# Swaps in a nanobody designed against a Cupriavidus monooxygenase

The target is antibiotic biosynthesis monooxygenase from Cupriavidus.

Target sequence: MHTVVRTYSGSGASELFDLLAQHKDEIEPLMREVQGLLSYTLVRGDAGGFSVTTCTDKAGTDESVKVAKTWIAEHATGISVGAPTITEGTVIVQSK

Starting nanobody, numbered sequentially along the chain: EVQLVESGGGLVQAGGSLRLSCVASGITLEDNWMAWYRQPPGNERDWVATIYRRVPLYADSVKGRFTVSRDNAKNTLYLQMNSLEPEDTATYYCWDLFGGIWGQGTLVTVSS

Co-folded model of the target and the binder:
Amino acid sequence: MHTVVRTYSGSGASELFDLLAQHKDEIEPLMREVQGLLSYTLVRGDAGGFSVTTCTDKAGTDESVKVAKTWIAEHATGISVGAPTITEGTVIVQSK
Amino acid sequence: EVQLVESGGGLVQAGGSLRLSCVASGITLEDNWMAWYRQPPGNERDWVATIYRRVPLYADSVKGRFTVSRDNAKNTLYLQMNSLEPEDTATYYCWDLFGGIWGQGTLVTVSS
């Protein structure tokens, strides 16, 4: 079980999360198709936001990063946002 | 060797319809991120539509008029284009995200 956190901050990040919020009903079913997806949480912060994606293995979380990057490239034309800070690892404890 | 070949382009009157095809060889399309892009004359390539597994996505400019689909038995990606407008005039390209491969394109001209 593997988790990736993608954090967006700085110029354009707030605008990106406005766009993501507008498309939430499209993003949810898209992420459900990611290989081995166990959970996906998209969180708006003060000046941007982050996502937490958990999959059965690293292959799934790597796929989720590609899907997210491509979705943003397809939909966020005209938003200048930098690459996310990526933090990832093997899950030790998960409680539902 | 991965190869994508587009076809089905042509000249059509405004309000008309066309169906584009993208035949893949060297890969199986079933689980791939597949997209249609278009390049209007003298402009950059713009995203049109995507299919990822069972989920289609559309640019706002084509939503409700275009439908992306896939026939796994024929290893073929389709773009059904309805209610065509002159601004839809472009060379249309098929793209495979995981393979990083573009097709050669098929020209669509929409006359008023």

All structures here are computational predictions, and each outcome is computed from the modelled interface rather than measured.

## Trp33Asn and Leu57Ile

Beginning with the starting nanobody as the parent sequence, what happens with Trp33Asn in CDR1 and Leu57Ile in CDR2?

Result: This candidate is predicted to bind much more weakly and is dropped. Binder Trp33 lies against target Leu30, Val67 and Thr70 and hydrogen-bonds to Glu74, while binder Leu57 touches Leu30. The candidate cannot be placed reliably on the target. Losing the large ring may matter, but the two swaps cannot be separated.

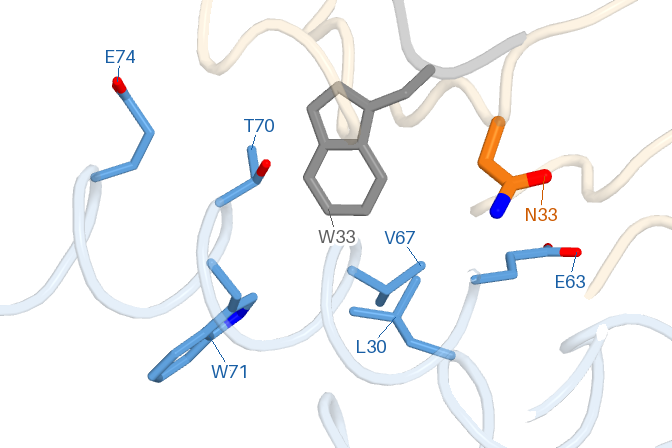
Trp33Asn near target Leu30, Val67, Thr70 and Glu74, with the old side chain gray, the new one orange and target residues blue. Each close-up shows one of several predicted models, with close polar atoms joined by dashes; the discussion ignores those that don't recur across predictions.

## Val55Ala

How does the nanobody fare with Val55Ala in CDR2?

Result: Predicted affinity decreases sharply, so valine stays. Binder Val55 rests against target Leu30 and Glu33, and with alanine no dependable binding pose emerges. A lone methyl group is probably too small to cover this patch.

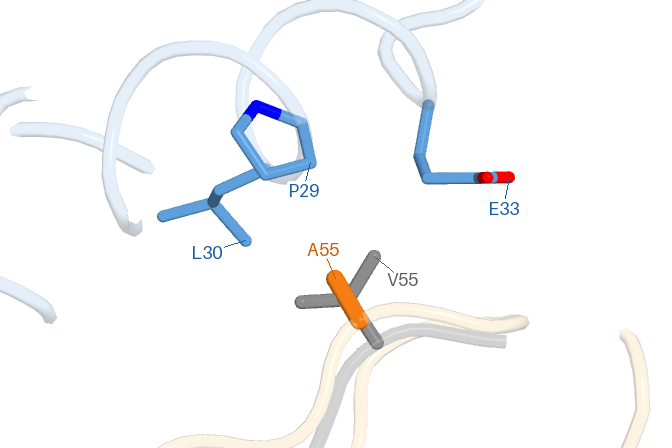
Val55Ala beside target Pro29, Leu30 and Glu33.

## Trp33Tyr

What does Trp33Tyr do in CDR1?

Result: The candidate scores above the parent sequence and replaces it. Tyrosine keeps tryptophan's contacts with target Val67 and Thr70 and the hydrogen bond to Glu74, though it loses Leu30 in this model. Binder Leu97 also gains contact with target Lys66. The smaller ring may fit the helix better while still offering a donor to the carboxylate.

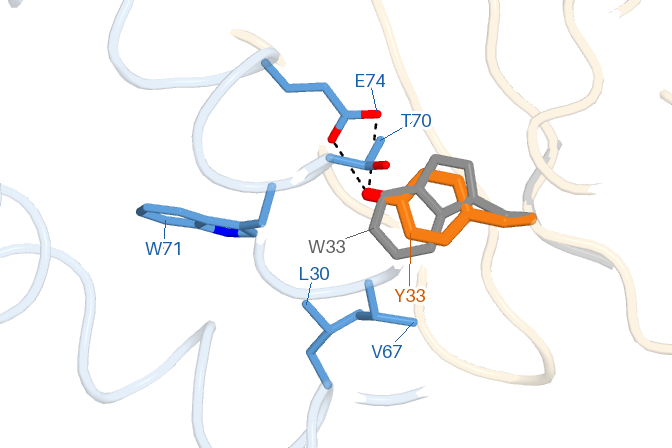
Trp33Tyr with target Leu30, Val67, Thr70 and Glu74.

## Val55Ala alongside Tyr33

With Tyr33 now in the parent sequence, what is the effect of Val55Ala?

Result: The swap is again predicted to be very harmful and is discarded. Valine's contacts with target Leu30 and Glu33 give way to an uncertain pose, suggesting that position 55 needs its bulk with either ring at position 33.

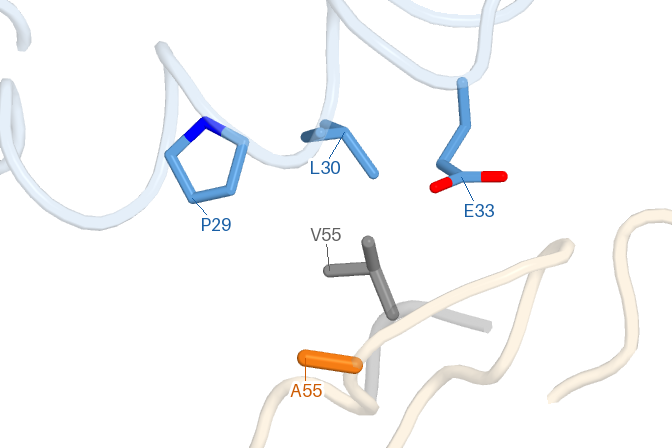
Val55Ala, laid onto the earlier design's pose, near target Pro29, Leu30 and Glu33.

## Arg53Met

What follows from Arg53Met, which puts a neutral side chain in CDR2?

Result: The candidate scores far below the parent sequence, so arginine remains. Binder Arg53 forms a salt bridge with target Glu63 and a hydrogen bond to the backbone of Glu33. Methionine still touches Glu33 but makes neither polar link, which likely explains the drop. Binder Arg54 also loses its packing against Glu33, while Leu57 gains contact with target Glu26.

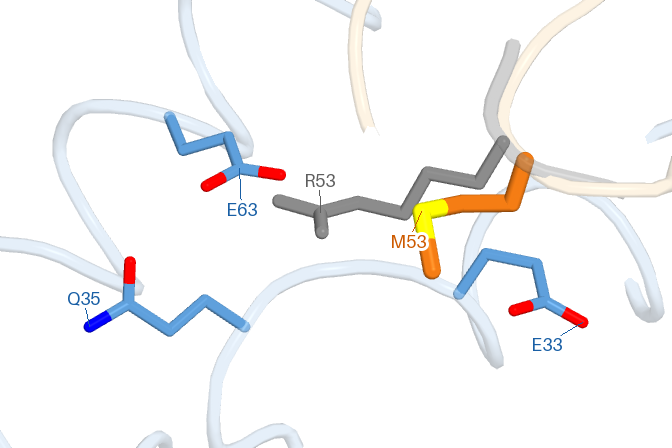
Arg53Met among target Glu33, Gln35 and Glu63.

## Arg53Gln and Leu57Asn

How do two amides in CDR2, Arg53Gln and Leu57Asn, compare with the parent sequence?

Result: Binding is predicted to be much weaker, and neither swap is kept. No reliable pose is found. Glutamine cannot reproduce the salt bridge to target Glu63, and asparagine is a polar substitute for the leucine against target Leu30. Either or both could be responsible.

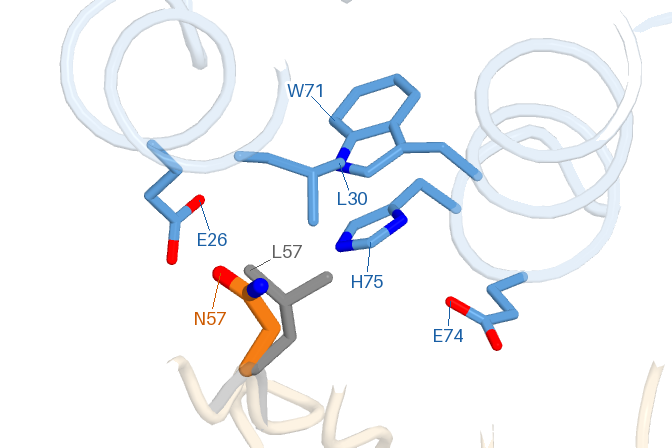
Leu57Asn, laid onto the earlier design's pose, near target Glu26, Leu30 and Trp71.

## Leu57Lys

What happens when Leu57Lys brings a positive charge to CDR2?

Result: Predicted affinity decreases greatly, and leucine stays. Binder Leu57 touches target Leu30, whereas the lysine candidate has no trustworthy pose. Although target Glu26 is nearby, a charge may be poorly accommodated beside the nonpolar Leu30.

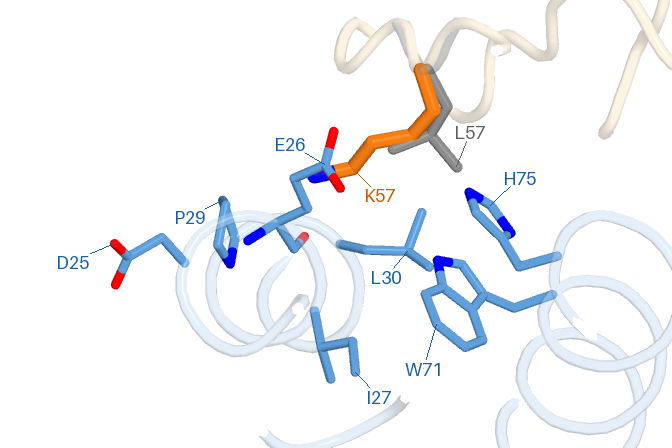
Leu57Lys, laid onto the earlier design's pose, near target Glu26, Leu30 and Trp71.

## Val55Phe

How does an aromatic ring from Val55Phe affect CDR2?

Result: The swap is predicted to be very harmful and is not adopted. Phenylalanine keeps target Leu30 and reaches Glu26 and Pro29, but leaves Glu33. Binder Arg54 loses its salt bridge to Glu33, and Tyr33 its packing against target Glu74, although Tyr52 and Leu57 gain contacts. The ring may be bulky enough to displace its neighbours.

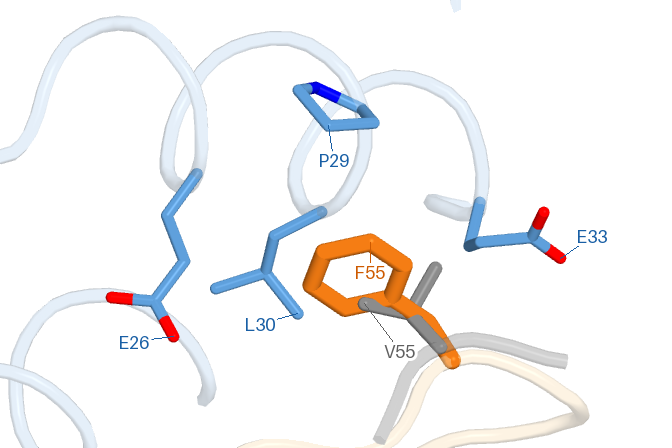
Val55Phe with target Glu26, Pro29, Leu30 and Glu33.

## Tyr33Asp

What is the outcome of Tyr33Asp in CDR1?

Result: This candidate is predicted to bind far more weakly, so tyrosine stays. Aspartate makes no lasting contact, giving up target Val67, Thr70 and the hydrogen bond to Glu74. In CDR3, binder Trp95 loses target Thr70 and Leu97 loses Lys66. A short acid probably fails to span the gap and may repel Glu74.

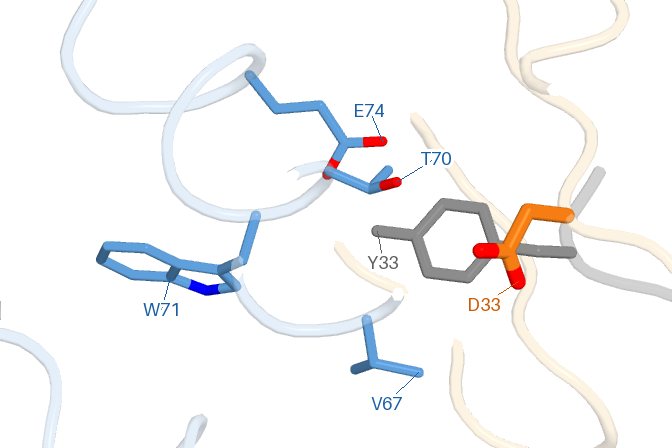
Tyr33Asp facing target Val67, Thr70 and Glu74.

## Val55Ile

What does the extra carbon of Val55Ile do in CDR2?

Result: The swap is predicted to be harmless, scoring about level with the parent sequence, which keeps valine. Isoleucine retains target Leu30 and Glu33 and adds Pro29. Taken with alanine and phenylalanine, this suggests a site suited to a medium, branched side chain.

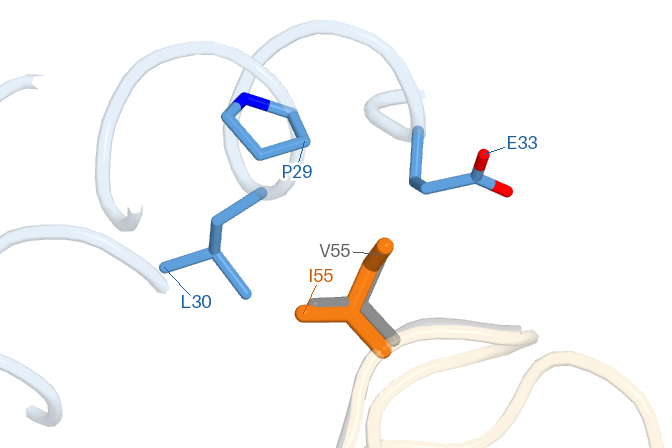
Val55Ile beside target Pro29, Leu30 and Glu33.

## Tyr33Lys

How does the candidate carrying Tyr33Lys in CDR1 compare?

Result: It scores below the parent sequence and is set aside. Lysine forms a salt bridge with target Glu74 and a hydrogen bond to Thr70, but lacks the ring's packing against those residues and Val67. The opposite charge may explain why it costs less than aspartate, yet it apparently cannot replace the aromatic surface.

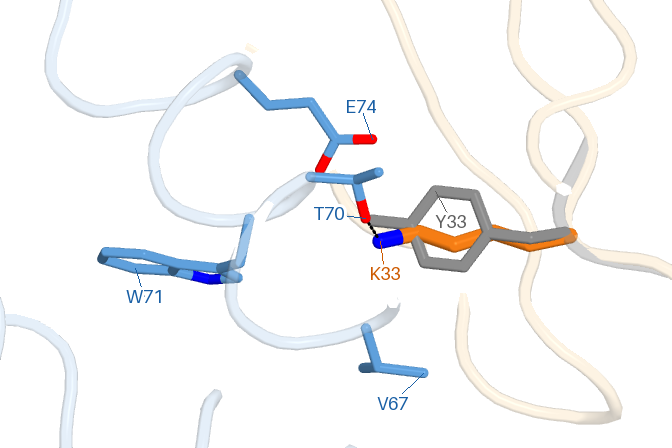
Tyr33Lys facing target Val67, Thr70 and Glu74.

## Asn32Ser and Gly100Asp

What happens with Asn32Ser in CDR1 and Gly100Asp in CDR3?

Result: Predicted affinity increases, and both swaps enter the parent sequence. Neither position touches the target consistently, before or after. Elsewhere, binder Val55 gains contact with target Pro29, and binder Phe98 with Val67. An indirect effect on loop shape is possible, but neither swap can be credited alone.

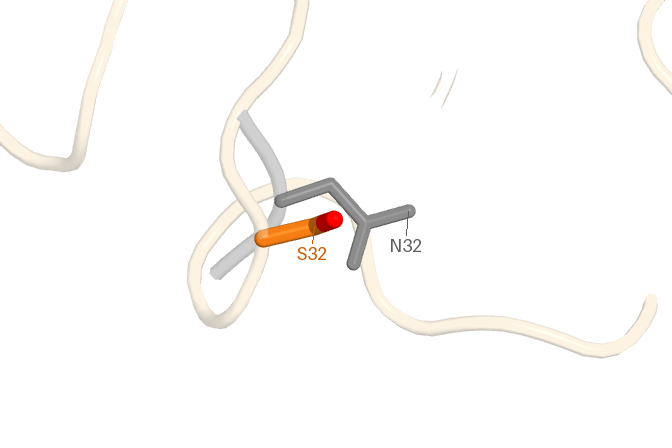
Asn32Ser, with no target residue close enough to be drawn.

## Arg54Lys and Phe98Gln

How does the pairing of Arg54Lys in CDR2 and Phe98Gln in CDR3 fare?

Result: The candidate is predicted to bind more weakly and is dropped. Lysine touches target Glu33 as arginine does. Glutamine, however, holds none of phenylalanine's contacts with target Glu63, Lys66 and Val67, and binder Leu97 loses Thr70. The contacts point toward the missing ring, though neither swap is tested alone.

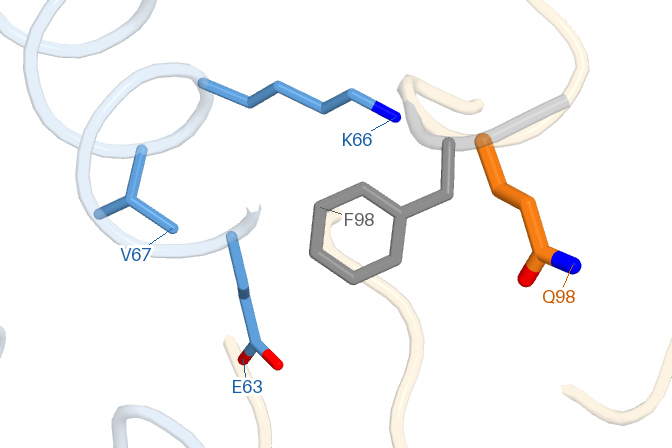
Phe98Gln near target Glu63, Lys66 and Val67.

## Gly99Asn

What comes of adding a side chain to CDR3 with Gly99Asn?

Result: Predicted affinity is essentially unchanged, and the parent sequence keeps glycine. Neither residue makes lasting contact with the target, so the amide probably has little to gain or disturb.

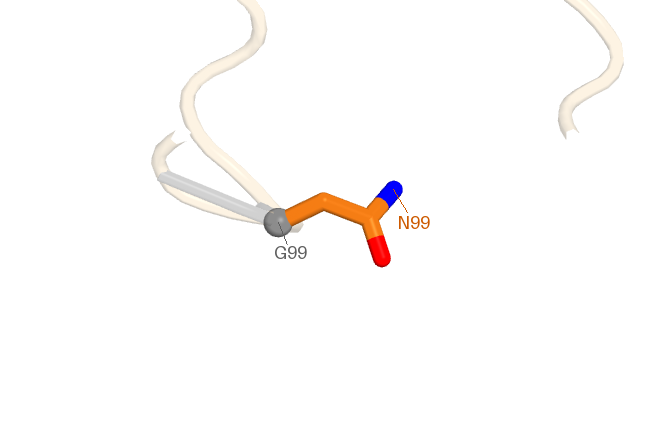
Gly99Asn, with no target residue close enough to be drawn.

## Leu97Gly

What comes of removing a side chain from CDR3 with Leu97Gly?

Result: The candidate is predicted to bind much more tightly and becomes the parent sequence. Leucine lies against target Lys66 and Thr70, whereas glycine only grazes Thr70. Binder Trp95 now reaches target Glu74, and Phe98 reaches Thr70. Binder Tyr33, Tyr52 and Leu57 lose contact with target Val67, Val34 and Leu30, respectively. Glycine's small size or flexibility may let the flanking CDR3 rings settle against the helix.

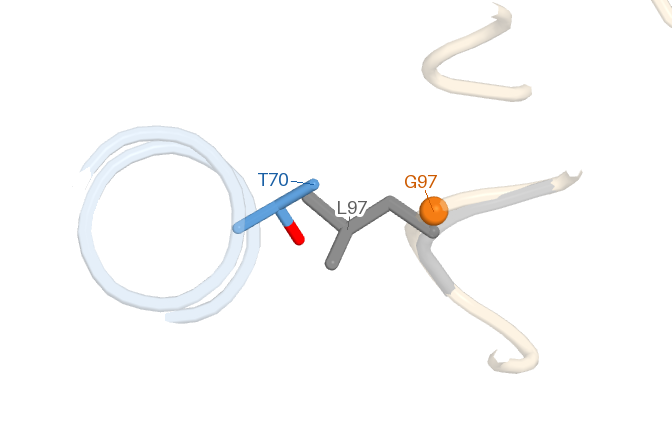
Leu97Gly near target Thr70, with the old binder laid onto the new pose.

## Thr50Lys and Leu57Tyr

What do Thr50Lys and Leu57Tyr do together in CDR2?

Result: Predicted affinity decreases steeply, so both are discarded. Lysine trades threonine's hydrogen bond to target Glu74 for salt bridges with Glu26 and Glu74. Tyrosine keeps leucine's contact with Glu26 and hydrogen-bonds to the backbone of Glu26 and Leu30. Binder Val55 loses target Leu30, while Tyr33 regains Val67. These contacts do not readily explain so large a drop, though two bigger side chains may crowd the interface.

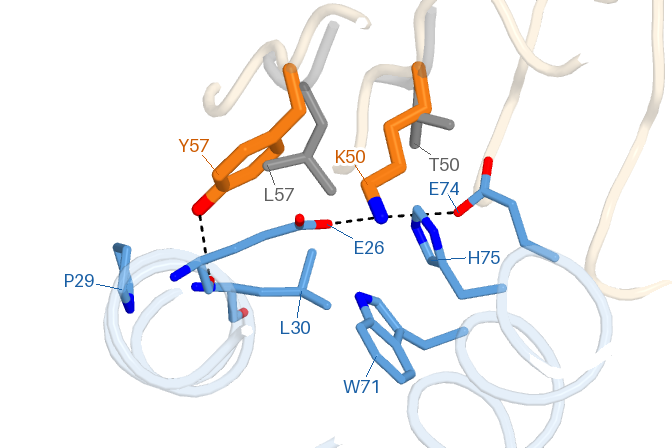
Leu57Tyr and Thr50Lys with target Glu26, Leu30, Trp71 and Glu74.

## Gly97Asn

How does a small polar side chain, from Gly97Asn, behave in CDR3?

Result: The candidate scores far below the parent sequence, and glycine stays. Asparagine presses against target Thr70 and hydrogen-bonds to it, but binder Trp95 and Phe98 both lose Thr70, and Trp95 loses Glu74. Contacts gained by binder Tyr33, Leu57 and Phe98 apparently do not compensate. Like leucine, asparagine may keep the neighbouring rings from their preferred positions.

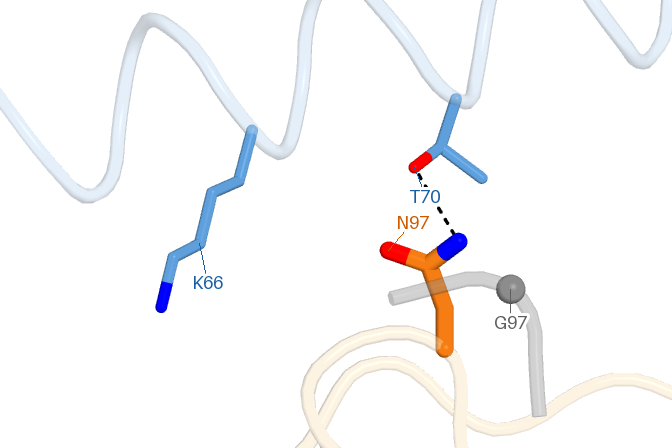
Gly97Asn near target Lys66 and Thr70.

## Leu57Ile and Phe98Ile

What happens with isoleucine in both CDR2 and CDR3, through Leu57Ile and Phe98Ile?

Result: The pair is predicted to be harmful and is not kept. Binder Leu57 rests against target Glu26, while Ile57 only brushes Glu26, Trp71, Glu74 and His75. Binder Ile98 keeps target Lys66 but loses Val67 and Thr70, although Tyr33 gains Val67 and Trp71. Looser packing at either swapped position could account for the decrease.

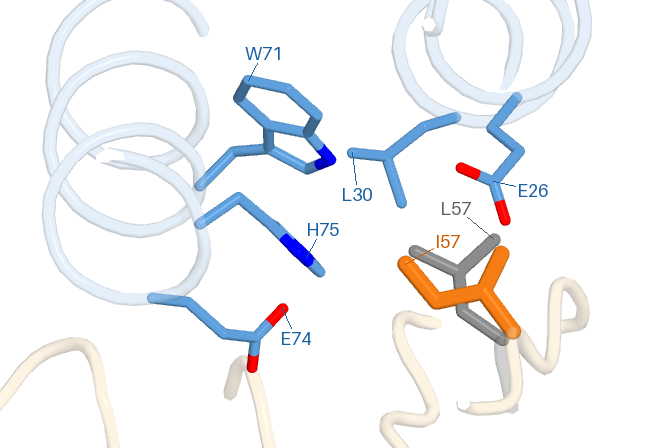
Leu57Ile near target Glu26, Trp71, Glu74 and His75.

## What this target wants from a binder

The best design carries Asn32Ser, Trp33Tyr, Leu97Gly and Gly100Asp. It is predicted to bind much more tightly than the starting nanobody, with a confidently modelled interface.

Final sequence: EVQLVESGGGLVQAGGSLRLSCVASGITLEDSYMAWYRQPPGNERDWVATIYRRVPLYADSVKGRFTVSRDNAKNTLYLQMNSLEPEDTATYYCWDGFGDIWGQGTLVTVSS

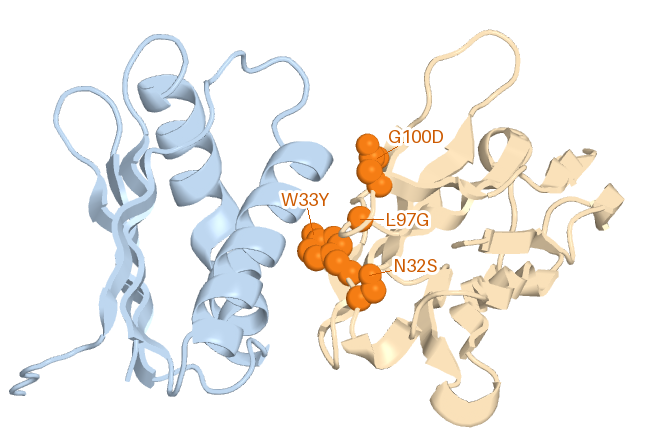
The final complex, with the target pale blue, the binder pale orange and side chains that differ from the start as orange spheres.

The predictions favor aromatic rings along the target helix bearing Lys66, Val67, Thr70 and Glu74. Tyrosine is the best residue tried at binder position 33, combining packing with a hydrogen bond to Glu74. Binder Trp47 and Thr50 also hydrogen-bond to that glutamate, though neither is varied alone. Binder Trp95 and Phe98 cover the same helix, and do best with glycine at position 97.

Around target Glu33 and Glu63, the predictions favor a positively charged CDR2. Binder Arg53 links both glutamates, Arg54 forms a salt bridge with Glu33, and the untested Tyr52 hydrogen-bonds to Glu63. Beside target Pro29 and Leu30, binder position 55 suits valine or isoleucine, and no candidate replacing Leu57 scores as well as its parent. Ser32 and Asp100 are favored as a pair, without touching the target.

The predictions disfavor alanine or phenylalanine at binder position 55, methionine at 53, lysine at 57, aspartate or lysine at 33, and leucine or asparagine at 97. Added salt bridges and hydrogen bonds do not by themselves raise predicted affinity here: the favored designs combine polar links to the glutamates with side chains sized to let the rings lie against the helix.